Shaping a nanobody against an LHH domain-containing protein

The target was an LHH domain-containing protein from Bacillota, or possibly one domain of it. Its site was largely hydrophobic and drew on helices, strands and loops.

Target sequence: MPSKGNGGSGVKGAGKDVNTGSNSSKLVGREVNLDWLGDNYKAVELEGSVKVGGKEIDVSRRVYQRTDIQWDYKSMHSKAKGLSNRELAAKGRPPFVADKNGVETQIELHHLLQKEPGDMVEIFATTHDEYKKILHGLIKDGDSFRNSDTLDKQYNNLRKKYWKWRFNNLD

Starting nanobody: QVQLVESGGGLVQAGGSLRLSCAASGILFLITTMAWYRQDPGKQRALVARITFSGSTEYDDSVKGRFTISRDNAKNTVHLQMNSLKPEDTAVYYCNAELIISGREYWGQGTQVTVSS

Backbone model:
């Protein structure tokens, strides 16, 4: 006997109708095993939306996450304000890491190929400098998505929502 | 699993040409820097040519003007056009892929190039 629309056995109202399959206002992540990626990264298919000017914008994408963030670490950096990385993420802020030289910096969520929308990567300071060199010349000055107010806001809203989601989905 | 499969090597007379090809699978090709290396007996592999996913190239000085690296992102292949070949170009040539986000590298099994006088 089939159930009624939103009241049935099984969760048919939740499963099909479906700008809410992963609950479109919440981020949901699904790990994807990519053996070529190595031990320092894992891939997550992120689903969800952000609001820009009162509109819901789908921001679903793949994110390449570091596997080595120390969430209980408390940076001495002034911007950390004495908070652990876990506490920073709860506030929508990126974690801190020490590079190979002991210099502390925040991890950033960056576009893999400098385009919004587009897949993203958690990146450390030393990797960031070499990454920029590899990307040099890919995007001309003035062609950045950051010159679009809408795309820039979309990215900024995603970034904050992402770190709060990451807090609830720690390694 | 990642595979890099080279082809196009062989025996050629000095002054001739060869085109090496490398087909990549099991990796996201668009986030790789691709390269060709050569190895002489008893030596470490040496860079011959490199191409980023955006198309920027780098060449060893000994091959500039004679060799051209290119990539076909639709077919997941990289090529080395080798013109004006000299006996000293004789070596095993290896395809290399380096991930831009981590620096992890993958290697092909190599293809022999032999240039006769």
């Amino acid at each position: 006997m089939p159930s009624k629309g939103n009241g049935g056995s099984g969760v048919k109202g939740a499963g099909k109708d479906v700008n809410t399959g992963s609950n479109s206002s919440k981020l949901v992540g699904r790990e994807v095993n990519l053996d070529w990626l190595g031990d320092n990264y894992k891939a997550v298919e992120l689903e969800g939306s952000v609001k820009v000017g009162g509109k819901e914008i789908d921001v679903s994408r793949r994110v390449y996450q570091r596997t080595d963030i120390q969430w209980d670490y408390k940076s001495m950096h002034s911007k950390a304000k004495g908070l652990s990385n876990r506490e920073l993420a709860a506030k929508g802020r990126p974690p801190f890491v020490a590079d190979k030289n002991g210099v502390e910096t925040q991890i950033e969520l960056h576009h893999l190929l400098q385009k919004e929308p587009g897949d993203m990567v958690e990146i450390f300071a030393t990797t960031h400098d070499e990454y920029k060199k590899i990307l040099h010349g890919l995007i001309k000055d003035g062609d950045s998505f950051r010159n679009s107010d809408t795309l820039d806001k979309q990215y900024n809203n995603l970034r904050k929502k992402y770190w709060k989601w990451r807090f609830n989905n720690l390694d | 699993q990642v595979q890099l499969v080279e082809s196009g090597g062989g025996l050629v007379q000095a002054g001739g040409s060869l085109r090496l090809s490398c087909a990549a699978s099991g990796i996201l090709f668009l986030i790789t820097t691709m390269a060709w290396y050569r190895q002489d007996p008893g030596k470490q592999r040496a860079l011959v040519a490199r191409i980023t996913f955006s198309g920027s190239t780098e060449y060893d000085d000994s091959v500039k003007g004679r060799f051209t690296i290119s990539r076909d992102n639709a077919k997941n292949t990289v090529h080395l056009q080798m013109n004006s070949l000299k006996p000293e170009d004789t070596a095993v040539y290896y395809c290399n892929a380096e991930l831009i986000i981590s620096g992890r590298e993958y290697w092909g099994q190599g293809t022999q190039v032999t240039v006769s006088s």

Numbering runs sequentially along each chain and follows no antibody scheme. All structures and outcomes here were computed, and none was tested experimentally.

At the start, the binder's CDR1, part of CDR3 and framework residue V2 gathered around target W36. CDR3 also reached target Y41, Y64, V121, Y131 and I134, while CDR2 lay against target L113 and L138. Each step made a substitution in the binder and compared it with the parent sequence, the best design up to that point.

1. In this model, I100G in CDR3 appeared to leave the binder far worse at binding. The isoleucine had rested against target Y131 and I134, and the variant could not be placed reliably. Glycine has no side chain to bury and makes a loop more flexible, and either effect may have contributed.

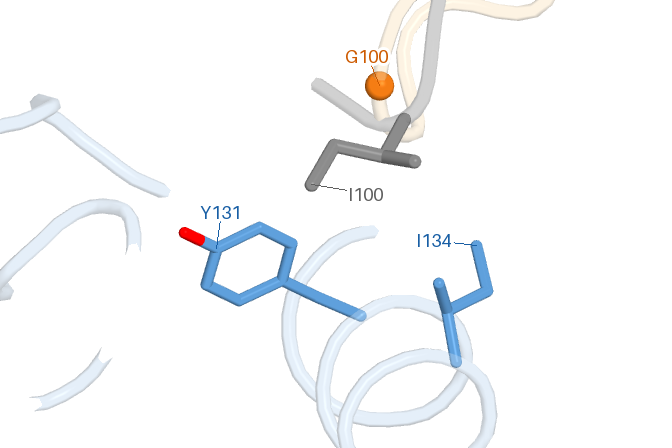
I100G near target Y131 and I134, overlaid on the parent pose, with the old side chain gray, the new one orange and target residues blue. Throughout, dashed lines are the polar contacts of just the one model drawn; the description keeps to bonds found in a majority of the models.

2. The prediction for L99K in CDR3 placed it far below the parent sequence. Leucine had lain against target W36, whereas the lysine variant had no trustworthy docked structure. A charge was probably hard to accommodate among the nonpolar side chains surrounding that tryptophan.

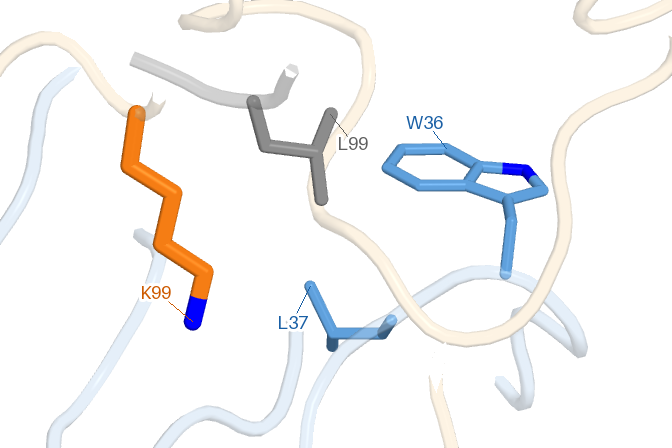
L99K with target W36 and L37.

3. G26F in CDR1 was likely a much poorer binder than the parent sequence. The glycine had only grazed target D35 and W36, so lost contacts hardly explain why the binding mode became uncertain. The loop may have needed a backbone shape that glycine adopts more easily.

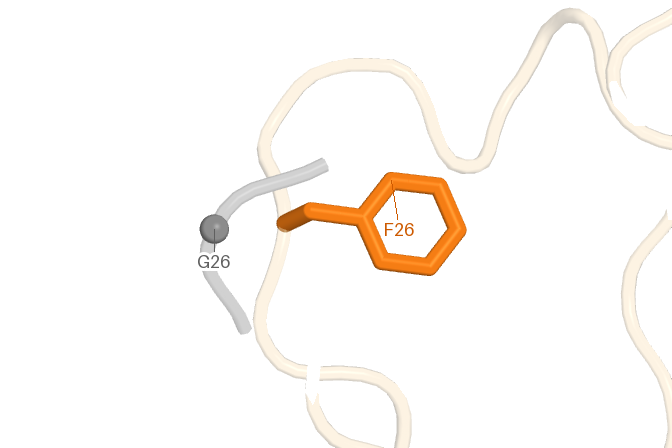
G26F, with no target residue near enough to be drawn.

4. Against the target, the CDR1 variant I31R was predicted to perform far worse than the parent sequence. Isoleucine had touched both target W36 and L112, and with arginine no dependable complex emerged. A long, charged side chain presumably suited this greasy spot poorly.

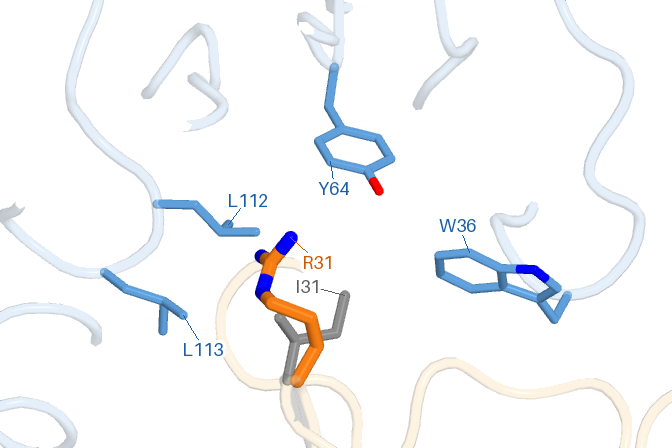
I31R, overlaid on the parent pose, with target W36, Y64, L112 and L113.

5. In this model, F53L in CDR2 appeared to leave the binder better at binding. Phenylalanine had contacted target L113 and L138, while leucine kept only L138. The contacts do not explain the gain, although a smaller hydrophobic group may have fitted more comfortably. F53L entered the parent sequence.

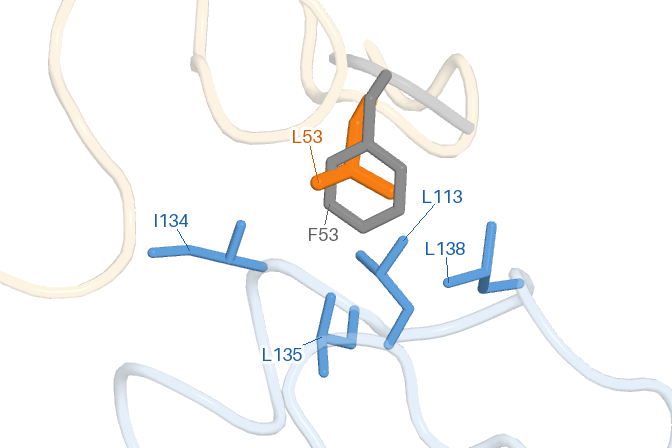
F53L with target L113, I134, L135 and L138.

6. The prediction for R104Q in CDR3 put it far beneath the parent sequence. Arginine had lain across target G38, and the glutamine variant found no convincing position. Glutamine is shorter and neutral, so reach or charge could have mattered, particularly with the acidic target D39 nearby.

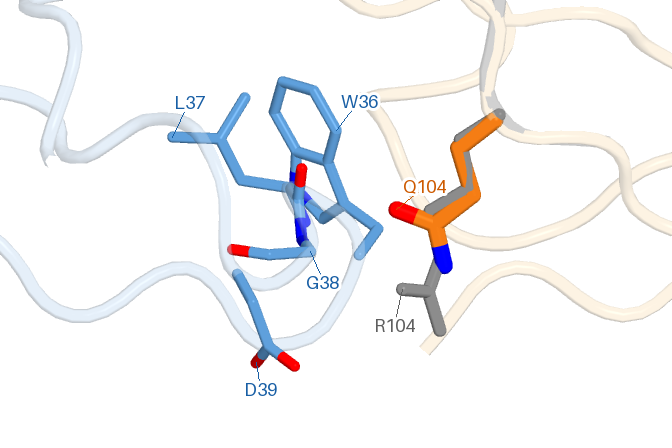
R104Q, overlaid on the parent pose, with target W36, L37, G38 and D39.

7. L99V in CDR3 was likely on par with the parent sequence. Valine kept the contact with target W36, but the loop's other contacts shifted from target Y41 and G38 toward L37 and D35. Set beside the lysine result, this suggested that nonpolar character mattered more here than exact length. The parent sequence retained leucine.

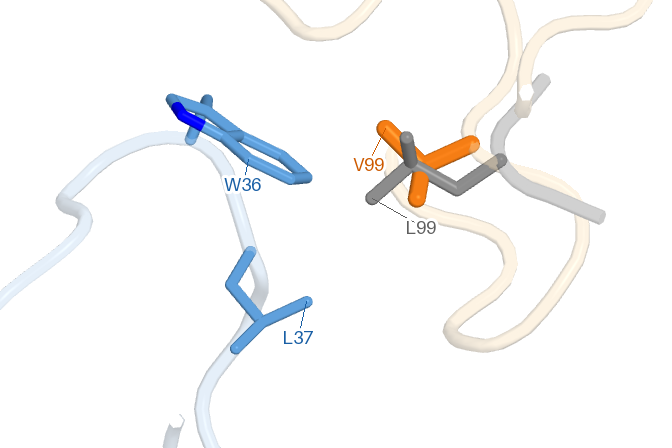
L99V with target W36 and L37.

8. Against the target, the CDR3 variant R104G was expected to perform far worse than the parent sequence. It removed the side chain that had covered target G38, and the modelled arrangement became unreliable. Since glutamine had fared similarly, added flexibility was unlikely to be the whole cause, and arginine itself seemed to matter.

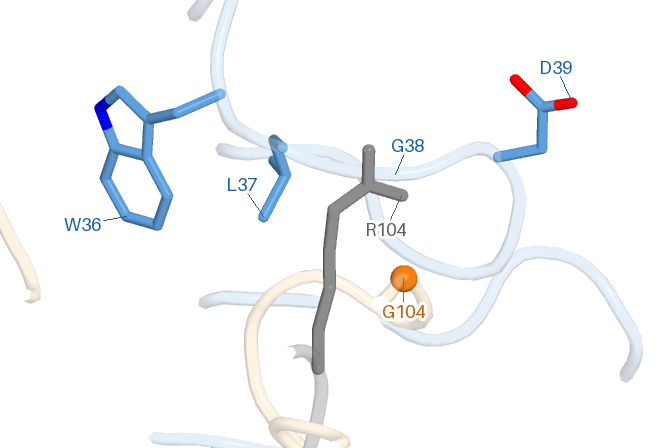
R104G with target W36, L37, G38 and D39.

9. In this model, I101F in CDR3 appeared to make the binder better at binding. Isoleucine had touched target Y41, Y64 and V121. Phenylalanine kept these and also reached L37, L112 and Y131, though a backbone hydrogen bond to Y41 disappeared, as did binder T52's contact with target I134. The ring probably filled this hydrophobic pocket more completely. I101F joined F53L in the parent sequence.

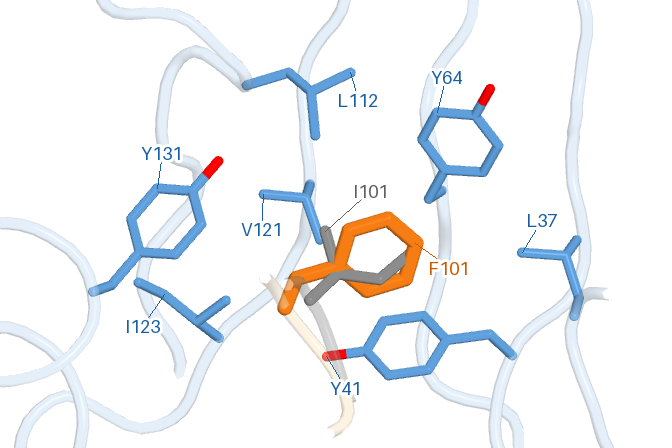
I101F with target L37, Y41, Y64, L112, V121 and Y131.

10. The prediction for S102L in CDR3 placed it far below the parent sequence. Serine had touched target Y41, and leucine extended to L37 and Y64 as well. However, binder F101 lost those same residues, and binder I27 left target W36. The leucine apparently competed with its neighbour for the pocket, so a residue's new contacts must be weighed against losses around it.

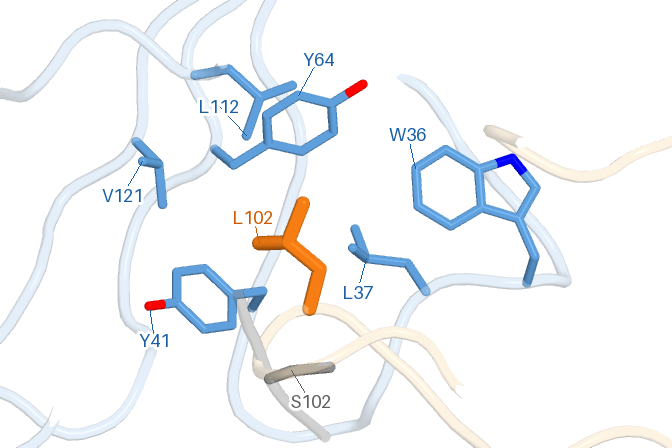
S102L with target L37, Y41 and Y64.

11. I100F in CDR3 was likely about as good a binder as the parent sequence. The ring added target L112 and L135 to isoleucine's Y131 and I134. Elsewhere, binder L53 traded target L138 for L135, binder S54 hydrogen-bonded to the backbone of target I134, and binder L99 reached target L37. There seemed to be room for an aromatic group, but the contacts do not show why it brought no advantage. It was not carried forward.

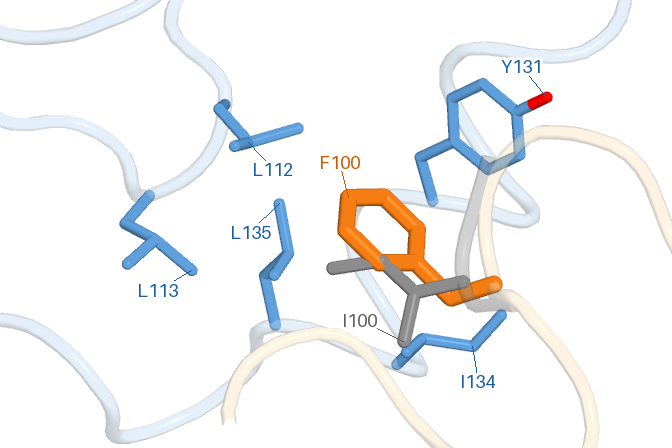
I100F with target L112, Y131, I134 and L135.

12. Against the target, the CDR2 variant S54W was predicted to perform worse than the parent sequence. Serine had touched target L138 and hydrogen-bonded to the backbone of H136. Tryptophan instead met L113, Q114 and K140 and bonded to the backbone of L138. Meanwhile binder L53 lost target L138, and binder I100 lost target Y131 and I134. The bulky ring seemed to gain peripheral contacts by displacing more central ones.

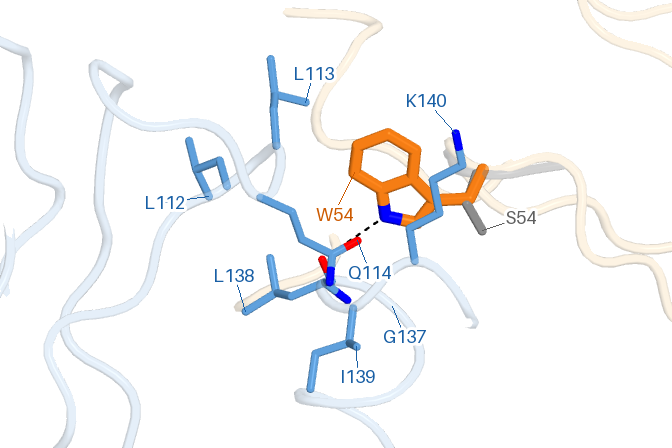
S54W with target L113, Q114, L138 and K140, the old binder overlaid on the new pose.

13. In this model, I100W in CDR3 appeared to leave the binder better at binding. Tryptophan kept target Y131, gave up I134, spread across L112, V121, I123 and L135, and hydrogen-bonded to the backbone of L112. Binder S54 also gained target G137, and the backbone of binder F101 bonded to target Y131. Tryptophan is larger than phenylalanine and carries a ring NH, so deeper reach and the extra hydrogen bond plausibly explain why their outcomes differed. The parent sequence became F53L/I100W/I101F.

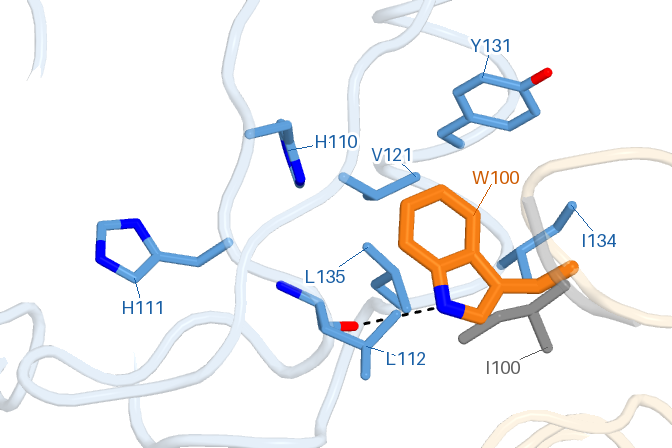
I100W with target L112, V121, Y131, I134 and L135.

14. The prediction for Y106H in CDR3 placed it level with the parent sequence. Like tyrosine, histidine lay against target W36 and hydrogen-bonded to its backbone, and binder L53 picked up target L135. Either polar ring seemed able to do both jobs. Tyrosine stayed.

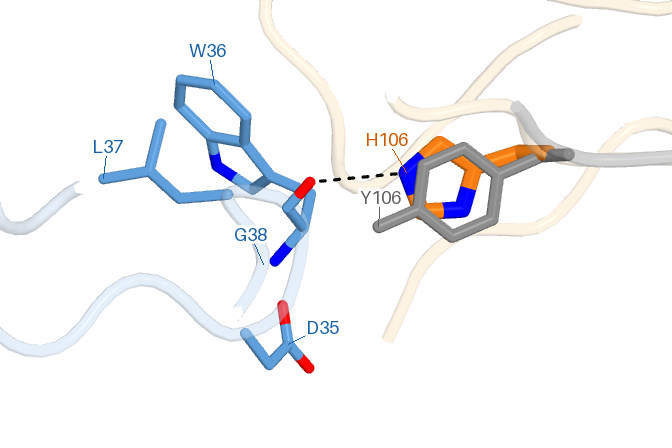
Y106H with target D35, W36, L37 and G38.

15. L28F in CDR1 was likely on par with the parent sequence. Both side chains contacted target W36, and binder L53 again gained target L135. The larger ring found no new partner, suggesting that leucine already covered the useful surface. The substitution was not kept.

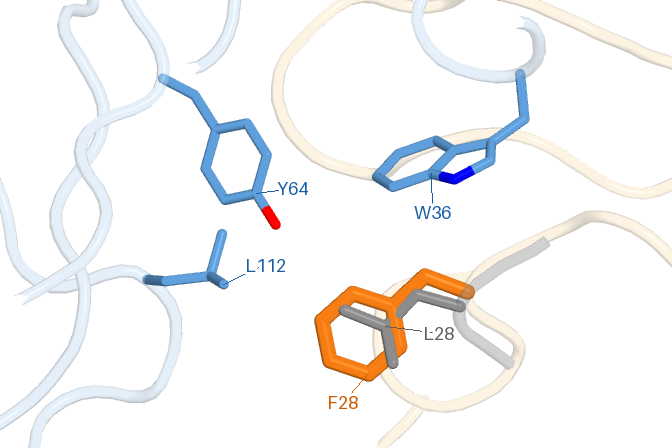
L28F with target W36, Y64 and L112.

16. Against the target, the CDR3 variant Y106Q was expected to perform far worse than the parent sequence. Tyrosine had both covered target W36 and bonded to its backbone, but with glutamine the complex could not be modelled with confidence. Glutamine can also donate hydrogen bonds, so the flat, rigid ring shared by tyrosine and histidine was probably what it lacked.

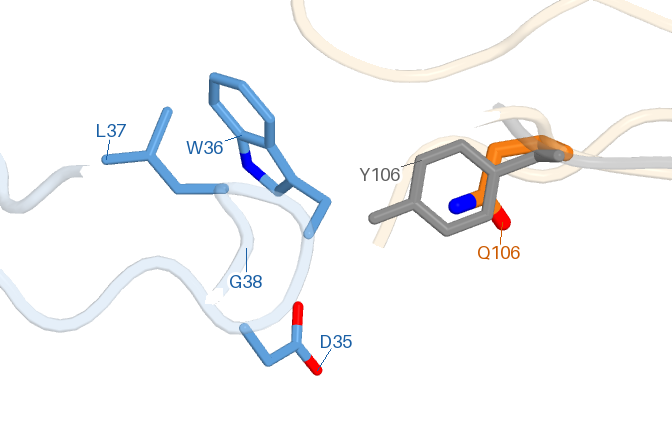
Y106Q with target D35, W36, L37 and G38.

17. In this model, F101I, which restored the starting CDR3 residue, appeared to leave the binder far worse at binding. Isoleucine touched target Y41, Y64 and V121, but lost phenylalanine's contacts with L37 and L112 and the backbone hydrogen bond to Y131. Binder W100 also lost its bond to target L112, and binder R104 left target G38. This suggested that F101 both filled its pocket and helped position W100, so phenylalanine remained.

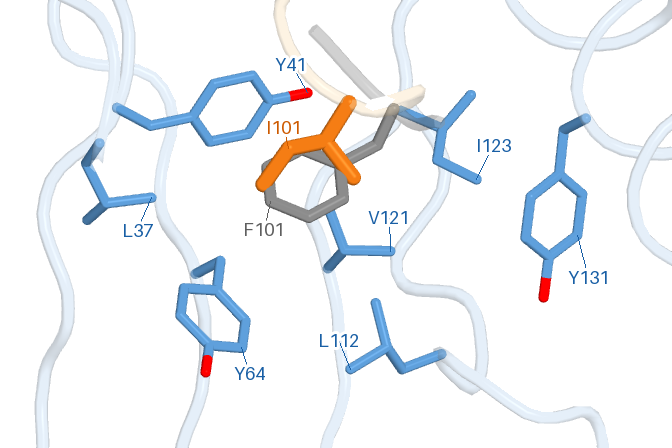
F101I with target L37, Y41, Y64, L112, V121 and Y131.

The best design overall was F53L/I100W/I101F, which had a confidently modelled interface and was predicted to bind far better than the starting nanobody.

Final sequence: QVQLVESGGGLVQAGGSLRLSCAASGILFLITTMAWYRQDPGKQRALVARITLSGSTEYDDSVKGRFTISRDNAKNTVHLQMNSLKPEDTAVYYCNAELWFSGREYWGQGTQVTVSS

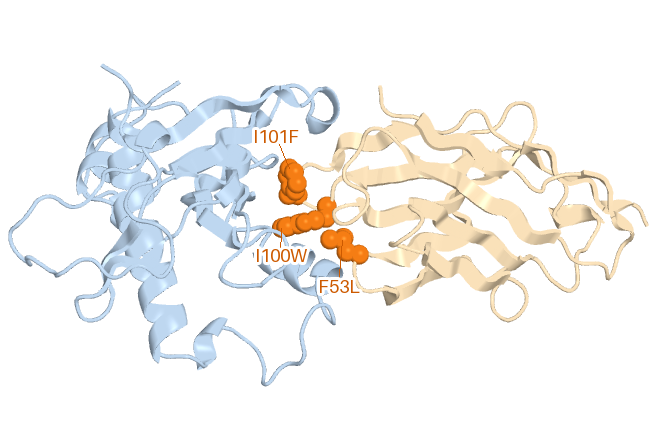
The final complex, with the target pale blue, the binder pale orange and the side chains that differ from the start as orange spheres.

For this target, the predictions favored a binder that gripped two neighbouring hydrophobic regions. One was target W36, surrounded by binder V2, I27, L28, I31, L99 and Y106. Here they favored nonpolar side chains at 28, 31 and 99, and a ring able to hydrogen-bond at 106. The other was the pocket lined by target L37, Y41, L112, V121, I123, Y131 and L135. It was best filled by tryptophan at binder position 100 and phenylalanine at 101, which combined broad nonpolar contact with hydrogen bonds.

Around these anchors, the predictions favored glycine at binder position 26, arginine at 104, small serines at 54 and 102, and leucine over phenylalanine at 53, although L53 made no clear contact in the final complex. They argued against charge at 31 or 99, stripping the side chain from 100 or 104, removing the ring at 101 or 106, and adding bulk that displaced a neighbour from the target.